The target is a cyclophilin TM1367-like domain-containing protein from Candidatus Helarchaeota archaeon, and the sequence used may be just one domain of it.

Target sequence: MVRTKAPRTVERILAKLPVTGRVSKQQHQLNLTIGIKMGKEKATAQAKAGDIAYWPMGDAISIFLDDMEPYGGINVIGNITSNLDRLMNLRLGTSLKINKK

The binder is a 124-residue nanobody, which starts as: EVQLVESGGGLVQPGGSLRLSCAASGRDFLVLAMGWYRQAPGKGRELVAGIIVIGGLTGYADSVKGRFTISRDNAKNTLYLQMNSLRPEDTAVYYCAFLALTGRGGEASLYEYWGQGTLVTVSS

Backbone model:
């Protein structure tokens, strides 16, 4: 069980299902636009590798492949490595092709 | 709530192939990551292959790279593991796991869900 620091954000995401947004990548940040238009909730400027968060600037669920400072801050929902301990250690593919908007 | 059910295990000779499936049932959940784990007798559970759903990124343990392929059916929340060139050391109980957002227990959060496992035996 993973406790989130952003429970209201998670509730808004679940209320929006099914999500049909667009996927994009910016450096080491994978995004899925979701359209909830929510602000910050216990936001942080620092993402860690494996973090899953809502990114208000992009109105998106974001997954971070590396430590970085996402523009405008993020509401962290959880982290892949804390739940699937070795997933990031597997080097998720050697090439990723994600279409830019 | 989400339930995961694995299938496709069995007895196979070295060099053979098997395809494992993991079907998710339930509603009001969003899957963010999926994985196959295995546990051989007397050993800890180890990650075999995983997918990050956003972006479709996949990863494999070194011991299975080139022989196993993880994939998913986007429409059905079904996860697959194609296992080729099987070896006796691949013998294990294989589990699927999903990392998903859900309102489980009245608290909306990120939860991990596990199947009951399916046995793969690779032996002459």
């Amino acid at each position: 069980m993973v406790r989130t620091k952003a429970p209201r954000t998670v509730e808004r995401i679940l209320a929006k299902l099914p999500v049909t947004g667009r996927v994009s990548k910016q450096q080491h940040q994978l995004n899925l636009t979701i359209g909830i238009k929510m602000g910050k909730e216990k936001a942080t400027a620092q993402a860690k590798a494996g973090d899953i968060a809502y990114w208000p600037m992009g109105d998106a669920i974001s997954i971070f492949l590396d430590d970085m400072e996402p523009y405008g801050g993020i509401n962290v929902i959880g982290n892949i490595t804390s739940n699937l301990d070795r997933l990031m250690n597997l080097r998720l593919g050697t090439s990723l092709k994600i279409n830019k908007k | 709530e989400v339930q995961l059910v694995e299938s496709g295990g069995g007895l196979v000779q070295p060099g053979g192939s098997l395809r494992l499936s993991c079907a998710a049932s339930g509603r009001d959940f969003l899957v963010l990551a999926m994985g196959w784990y295995r546990q051989a007798p007397g050993k800890g559970r180890e990650l075999v292959a995983g997918i990050i759903v956003i972006g479709g990124l996949t990863g494999y343990a070194d011991s299975v790279k080139g022989r196993f392929t993880i994939s998913r059916d986007n429409a059905k929340n079904t996860l697959y593991l194609q296992m080729n060139s099987l070896r006796p050391e691949d013998t294990a109980v294989y589990y699927c796991a999903f990392l998903a957002l859900t309102g489980r227990g009245g608290e909306a959060s990120l939860y991990e869900y596990w199947g009951q496992g399916t046995l793969v035996t690779v032996s002459s």

The site is largely hydrophobic, with target strand residues such as L30, I52, I61 and I63 alongside helical residues such as V10, E11, L14, N83 and L87. All three CDRs of the starting nanobody touch the target, as do its framework residues Y37 and L47. Numbering is sequential along each chain and follows no antibody scheme.

All structures and binding outcomes here are computed rather than measured. Each mutant is made from the best design so far and compared with it, and its substitutions are carried forward only where stated.

## Mutant 1

Q: Can L32A, I51D and I54T together be regarded as beneficial for engaging the target?

A: No, they are predicted to be highly detrimental. Beforehand, binder L32 rests on target I52, binder I51 grazes target L87, and binder I54 lies against target L30, N31, L32, I61 and I63. The mutant cannot be placed reliably. Losing three hydrophobic side chains probably matters at such an oily site, but their effects cannot be separated.

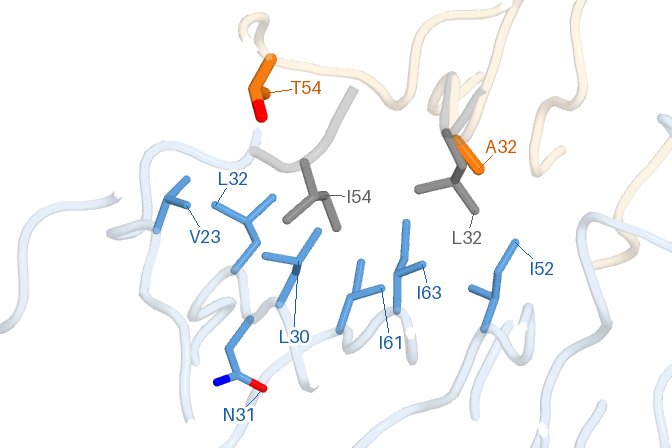
I54T and L32A are laid onto the earlier pose near target L30, I52, I61 and I63, with old side chains gray, new ones orange and target residues blue. Only one of the repeated predictions is pictured each time, with dashes for its possible hydrogen bonds; the text goes by what most predictions agree on, which may be fewer bonds.

## Mutant 2

Q: True or false: the L32I, A33L, S109R mutant binds less tightly than the best design so far.

A: True, it is predicted to bind far less tightly. Originally, binder L32 meets target I52, binder A33 skims target L84 and L87, and binder S109 lies lightly against the target's N-terminal region. The mutant has no dependable pose, so its contacts cannot identify a culprit.

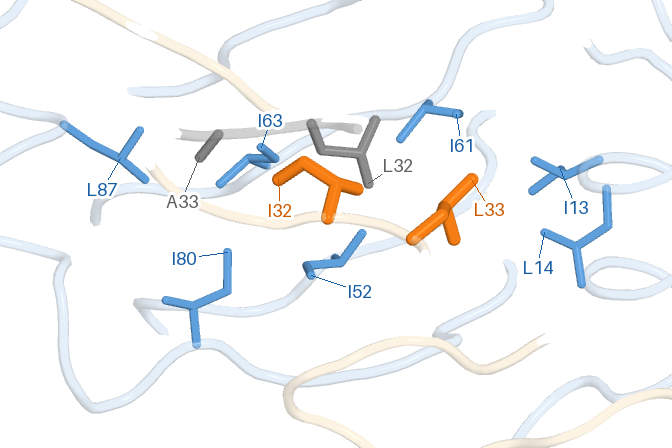
L32I and A33L are shown with target I52, I61, I63, I80 and L87.

## Mutant 3

Q: How would you characterise the binding outcome of L32F with I52L?

A: Predicted binding improves, and both substitutions are kept. In CDR1, binder F32 retains the leucine's contact with target I52 and also reaches I61. In CDR2, binder L52 keeps target I63 but gives up I80 and M88. Binder L110 gains target I52 as well. The aromatic ring plausibly covers the hydrophobic strands better, though this pair alone cannot assign the credit.

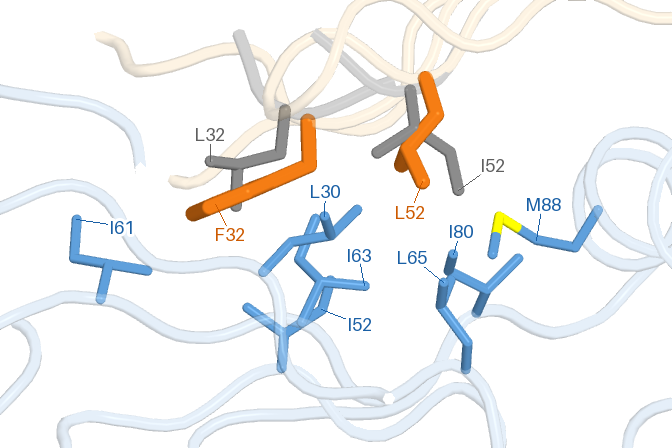
I52L and L32F are shown with target I52, I61, I63, I80 and M88.

## Mutant 4

Q: Is L57N with S109R a gain-of-affinity combination?

A: No, it greatly reduces modelled affinity. Binder L57 in CDR2 sits against target L30 and L65, which the polar asparagine only brushes. Binder S109 hydrogen-bonds to the backbone of target V2, whereas arginine lies against target M1 and R3, bringing positive charges together. Binder L110 also loses target I52. Weaker hydrophobic packing may explain the drop, but neither substitution is isolated here.

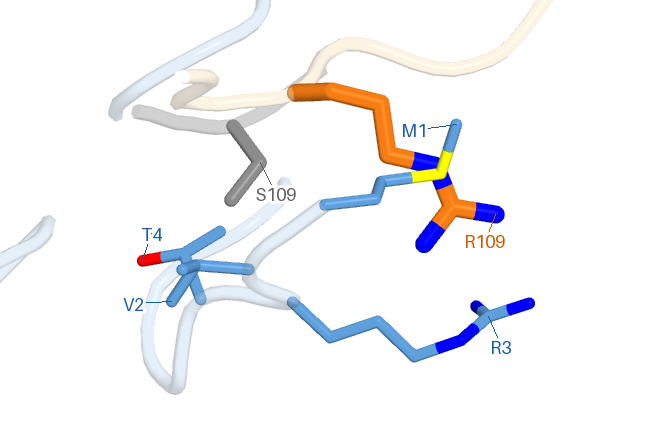
S109R is shown with target M1, V2, R3 and T4.

## Mutant 5

Q: Can F32L with Y111R be considered beneficial for binding?

A: No, the pair is computed to be strongly detrimental. Binder L32 holds target I52 but no longer reaches I61, while binder position 111 contacts target M1 with either side chain. Binder S109 loses its hydrogen bond and binder L110 leaves target I52, although binder E112 gains a hydrogen bond to the backbone of target L84. Reduced coverage of the strands is a plausible cause.

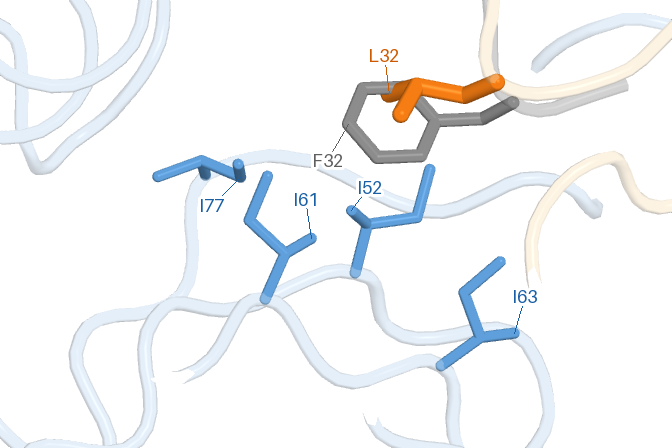
F32L is shown with target I52, I61, I63 and I77.

## Mutant 6

Q: True or false: the A33L mutant binds less tightly than the best design so far.

A: True, predicted binding is much weaker. Binder A33 in CDR1 makes only glancing contact with target L87, and with leucine no trustworthy pose emerges. The larger side chain is poorly tolerated in this background, for reasons the contacts do not reveal.

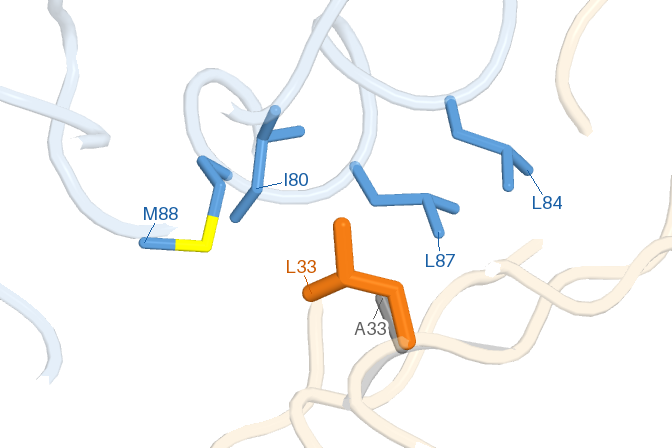
A33L is laid onto the earlier pose beside target I80, L84, L87 and M88.

## Mutant 7

Q: What is the binding outcome of L57W?

A: Modelled binding is severely impaired. Binder W57 keeps the leucine's contacts with target L30 and L65 and adds K25, so the contacts do not explain the loss. The bulky indole may simply fit less comfortably than an aliphatic side chain.

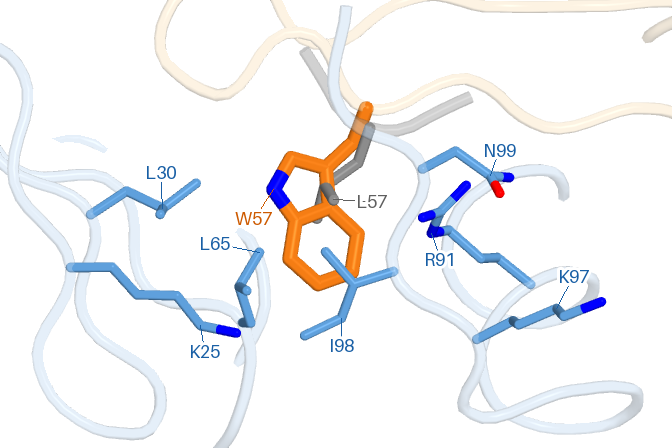
L57W is shown with target K25, L30, L65 and R91.

## Mutant 8

Q: Is A33L with G103K a gain-of-affinity combination?

A: Yes, predicted affinity improves, and both are carried forward. Binder L33 now nestles against target I80, L84 and L87, where alanine hardly reached L87. In CDR3, binder G103 only grazed target L14, whereas lysine forms a salt bridge with target E11. G103K is the sole difference from mutant 6, suggesting that the charge pair secures a pose in which the leucine can pack.

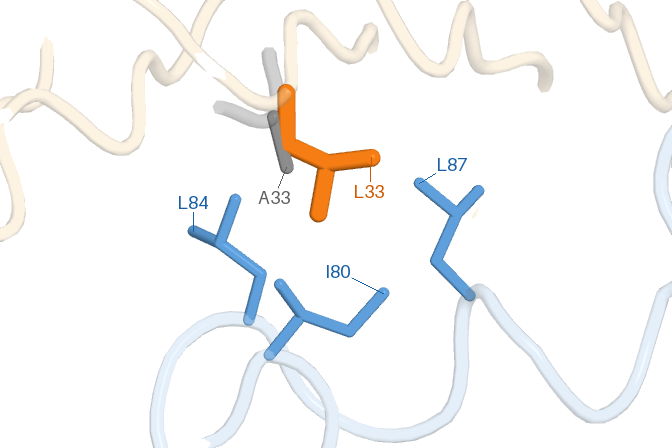
A33L is shown with target I80, L84 and L87.

## Mutant 9

Q: Can S109R alone be regarded as beneficial?

A: No, it is predicted to be inconsequential. Binder S109 now only skims target V2, T4 and V10, and arginine skims just V10. Binder L47 gains target R86 while binder E112 loses target L84. This neutrality points toward the accompanying substitutions as the trouble in mutants 2 and 4, although the backgrounds differ.

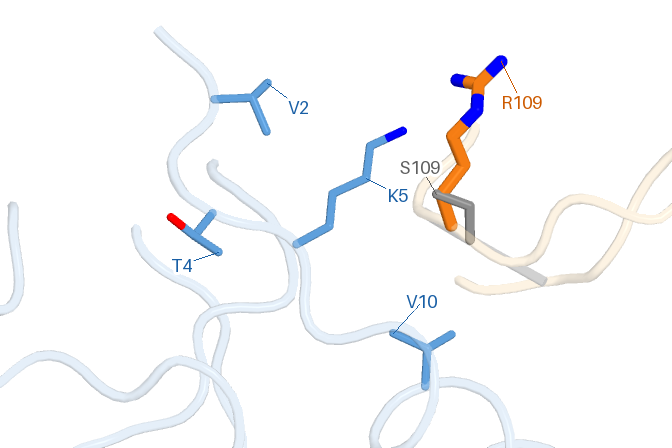
S109R is shown with target V2, T4, K5 and V10.

## Mutant 10

Q: True or false: the K103R mutant binds less tightly than the best design so far.

A: False; it is predicted to bind more tightly, and K103R is kept. Both side chains form a salt bridge with target E11. Arginine's broad guanidinium group may pair with the carboxylate in a more favorable geometry.

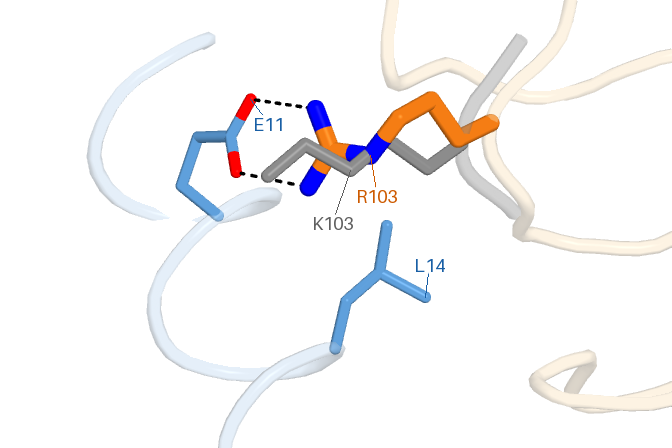
K103R is shown with target E11 and L14.

## Mutant 11

Q: How would you characterise the binding outcome of T102V with R103G?

A: Computed binding is greatly impaired. Binder T102 had little contact with target L14, while binder R103 supplied the salt bridge to target E11. The mutant has no reliable placement. Valine cannot be cleared, but the result echoes mutant 6, which also combined binder L33 with G103.

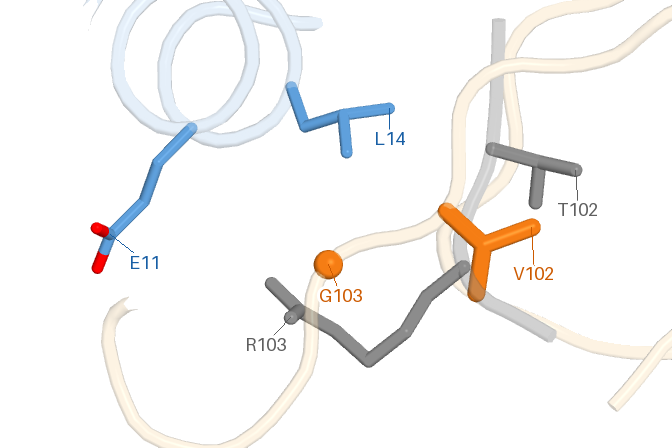
R103G and T102V are shown with target E11 and L14.

## Mutant 12

Q: Does F32L with Y111W give a gain of affinity?

A: No, it reduces predicted affinity. Binder position 32 again loses target I61, and binder W111 merely brushes target M1, where tyrosine had no stable contact. Binder L101 and L110 lose target L14 and I77 respectively, while binder A108 gains target E11. The added contacts apparently cannot replace the lost hydrophobic packing.

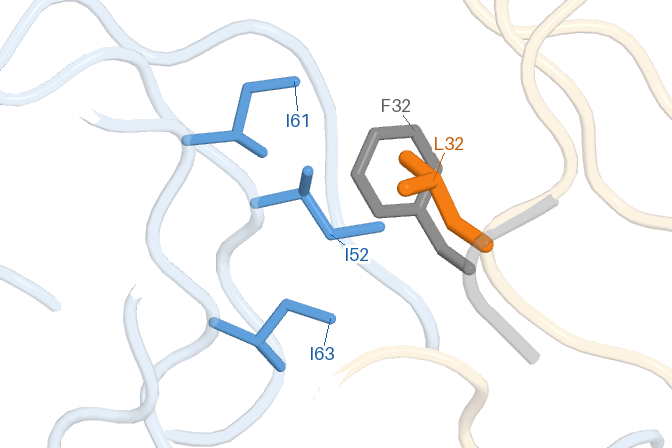
F32L is shown with target I52, I61 and I63.

## Mutant 13

Q: Can L99D, A108S and S109R together be regarded as beneficial?

A: Yes, they are predicted to be beneficial, and all three are kept. Binder L99 lay against target I80, N83 and L84; aspartate keeps I80 and hydrogen-bonds to N83. Binder S108 turns alanine's faint contact with target E11 into a hydrogen bond, while binder R109 gives up serine's bond to the backbone of target V2.

The pose shifts. Binder L33 moves from target L84 to N83, binder L57 moves from target L30 to R91, binder Y37 hydrogen-bonds to target N83, and binder L110 leaves target I77. Supplying partners for the polar helical residues probably helps, though no single substitution can claim the gain.

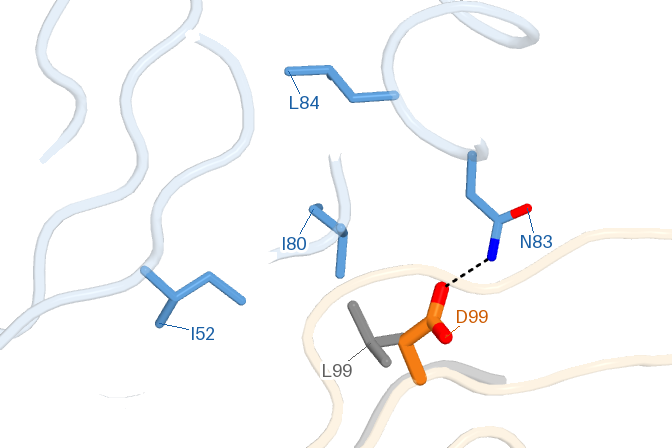
L99D is shown with target I52, I80, N83 and L84.

## Mutant 14

Q: True or false: in this background, the F32L, Y111R mutant binds less tightly than the best design so far.

A: True, modelled binding is far weaker. Binder F32 now spans target I52, I61 and I63, whereas leucine reaches only I52. Binder I54 picks up target I61, apparently without compensating. Neither side chain at binder position 111 touches the target consistently, so suspicion falls on F32L.

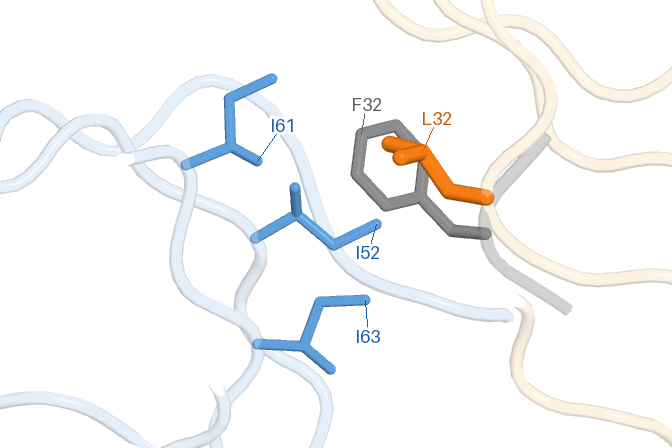
F32L is shown beside target I52, I61 and I63.

## Mutant 15

Q: What is the binding outcome of F29L with L57I?

A: Predicted binding is essentially unchanged, and neither is kept. Binder position 29 still grazes target L17, and binder position 57 still rests on target R91. Binder L52 gains target L84, while binder Y37 loses its hydrogen bond. Both substitutions preserve hydrophobic character, which may be why they are tolerated.

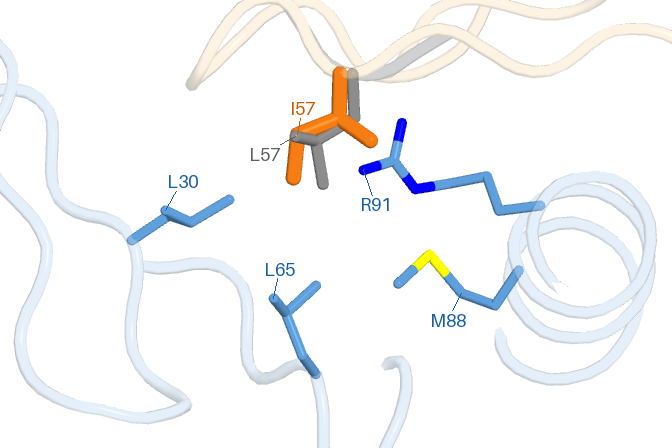
L57I is shown with target L30, L65, M88 and R91.

## Mutant 16

Q: Is F32L alone a gain-of-affinity substitution?

A: No, it sharply reduces computed affinity. Leucine keeps target I52 but loses I61 and I63. Other contacts rearrange: binder D99 loses target I80, binder L101 trades target L14 for I77, and binder I54 and S108 gain target I61 and V10 respectively. This isolates the value of the phenylalanine, which probably lies in bridging several isoleucines.

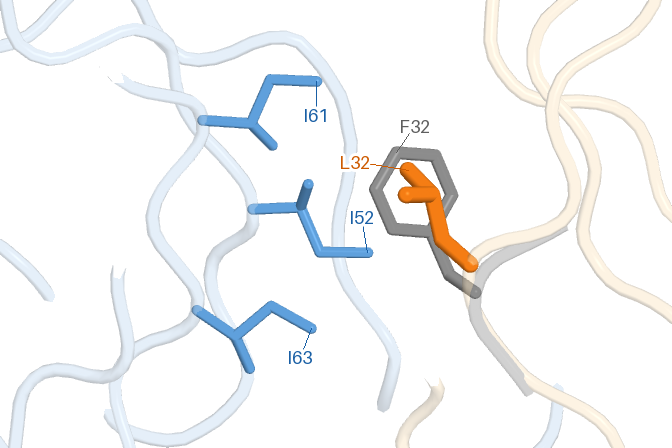
F32L is shown against target I52, I61 and I63.

## Mutant 17

Q: Can F32W with G50H be considered beneficial for engaging the target?

A: No, the pair is predicted to be very detrimental. The pose shifts, and binder W32 leaves target I52, I61 and I63 for V10, L14 and I77, hydrogen-bonding to the I77 backbone. Binder H50 bonds to the backbone of target N79, whereas glycine skimmed target L87. Binder L33 loses target I80 and N83, and binder L47 loses target L90. Extra bulk at either position may displace the nanobody.

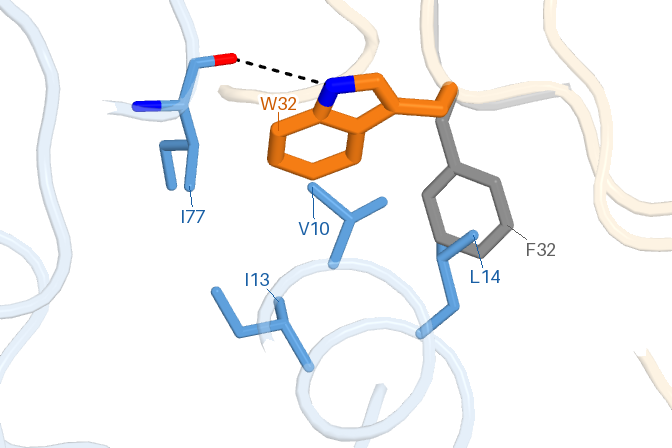
F32W is shown with the old binder laid onto the new pose, near target V10, I13, L14 and I77.

## The resulting design

The overall best is mutant 13, predicted to bind far better than the start, with a confidently modelled interface. It carries L32F, A33L, I52L, L99D, G103R, A108S and S109R.

Final sequence: EVQLVESGGGLVQPGGSLRLSCAASGRDFLVFLMGWYRQAPGKGRELVAGILVIGGLTGYADSVKGRFTISRDNAKNTLYLQMNSLRPEDTAVYYCAFDALTRRGGESRLYEYWGQGTLVTVSS

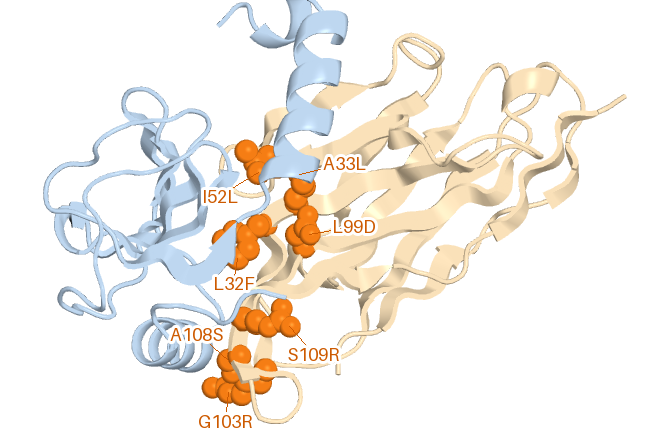
The final complex has the target in pale blue, the binder in pale orange and side chains that differ from the start as orange spheres.

The predictions favor a hydrophobic center, with binder F32 across target I52, I61 and I63. Aliphatic side chains support it: binder L52 and I54 on target I63, binder L110 on target I52, binder L101 on target V10, I13 and L14, and binder L47 on target R86 and L90. Leucine or isoleucine appears to suit binder position 57.

Around that center, they favor polar partners for two helical residues. Target E11 takes a positive charge from binder position 103, preferably arginine, and a hydrogen bond from binder S108. Target N83 hydrogen-bonds with binder Y37, D99 and E112. Binder L33 packs against target I80 and N83, but succeeds only in designs with that positive charge.

The predictions disfavor shrinking binder F32, placing tryptophan at binder position 57, and pairing binder L33 with G103. Binder W32, H50 and polar replacements at 51, 54 and 57 also deserve caution, though these fare poorly in combinations and are untested alone.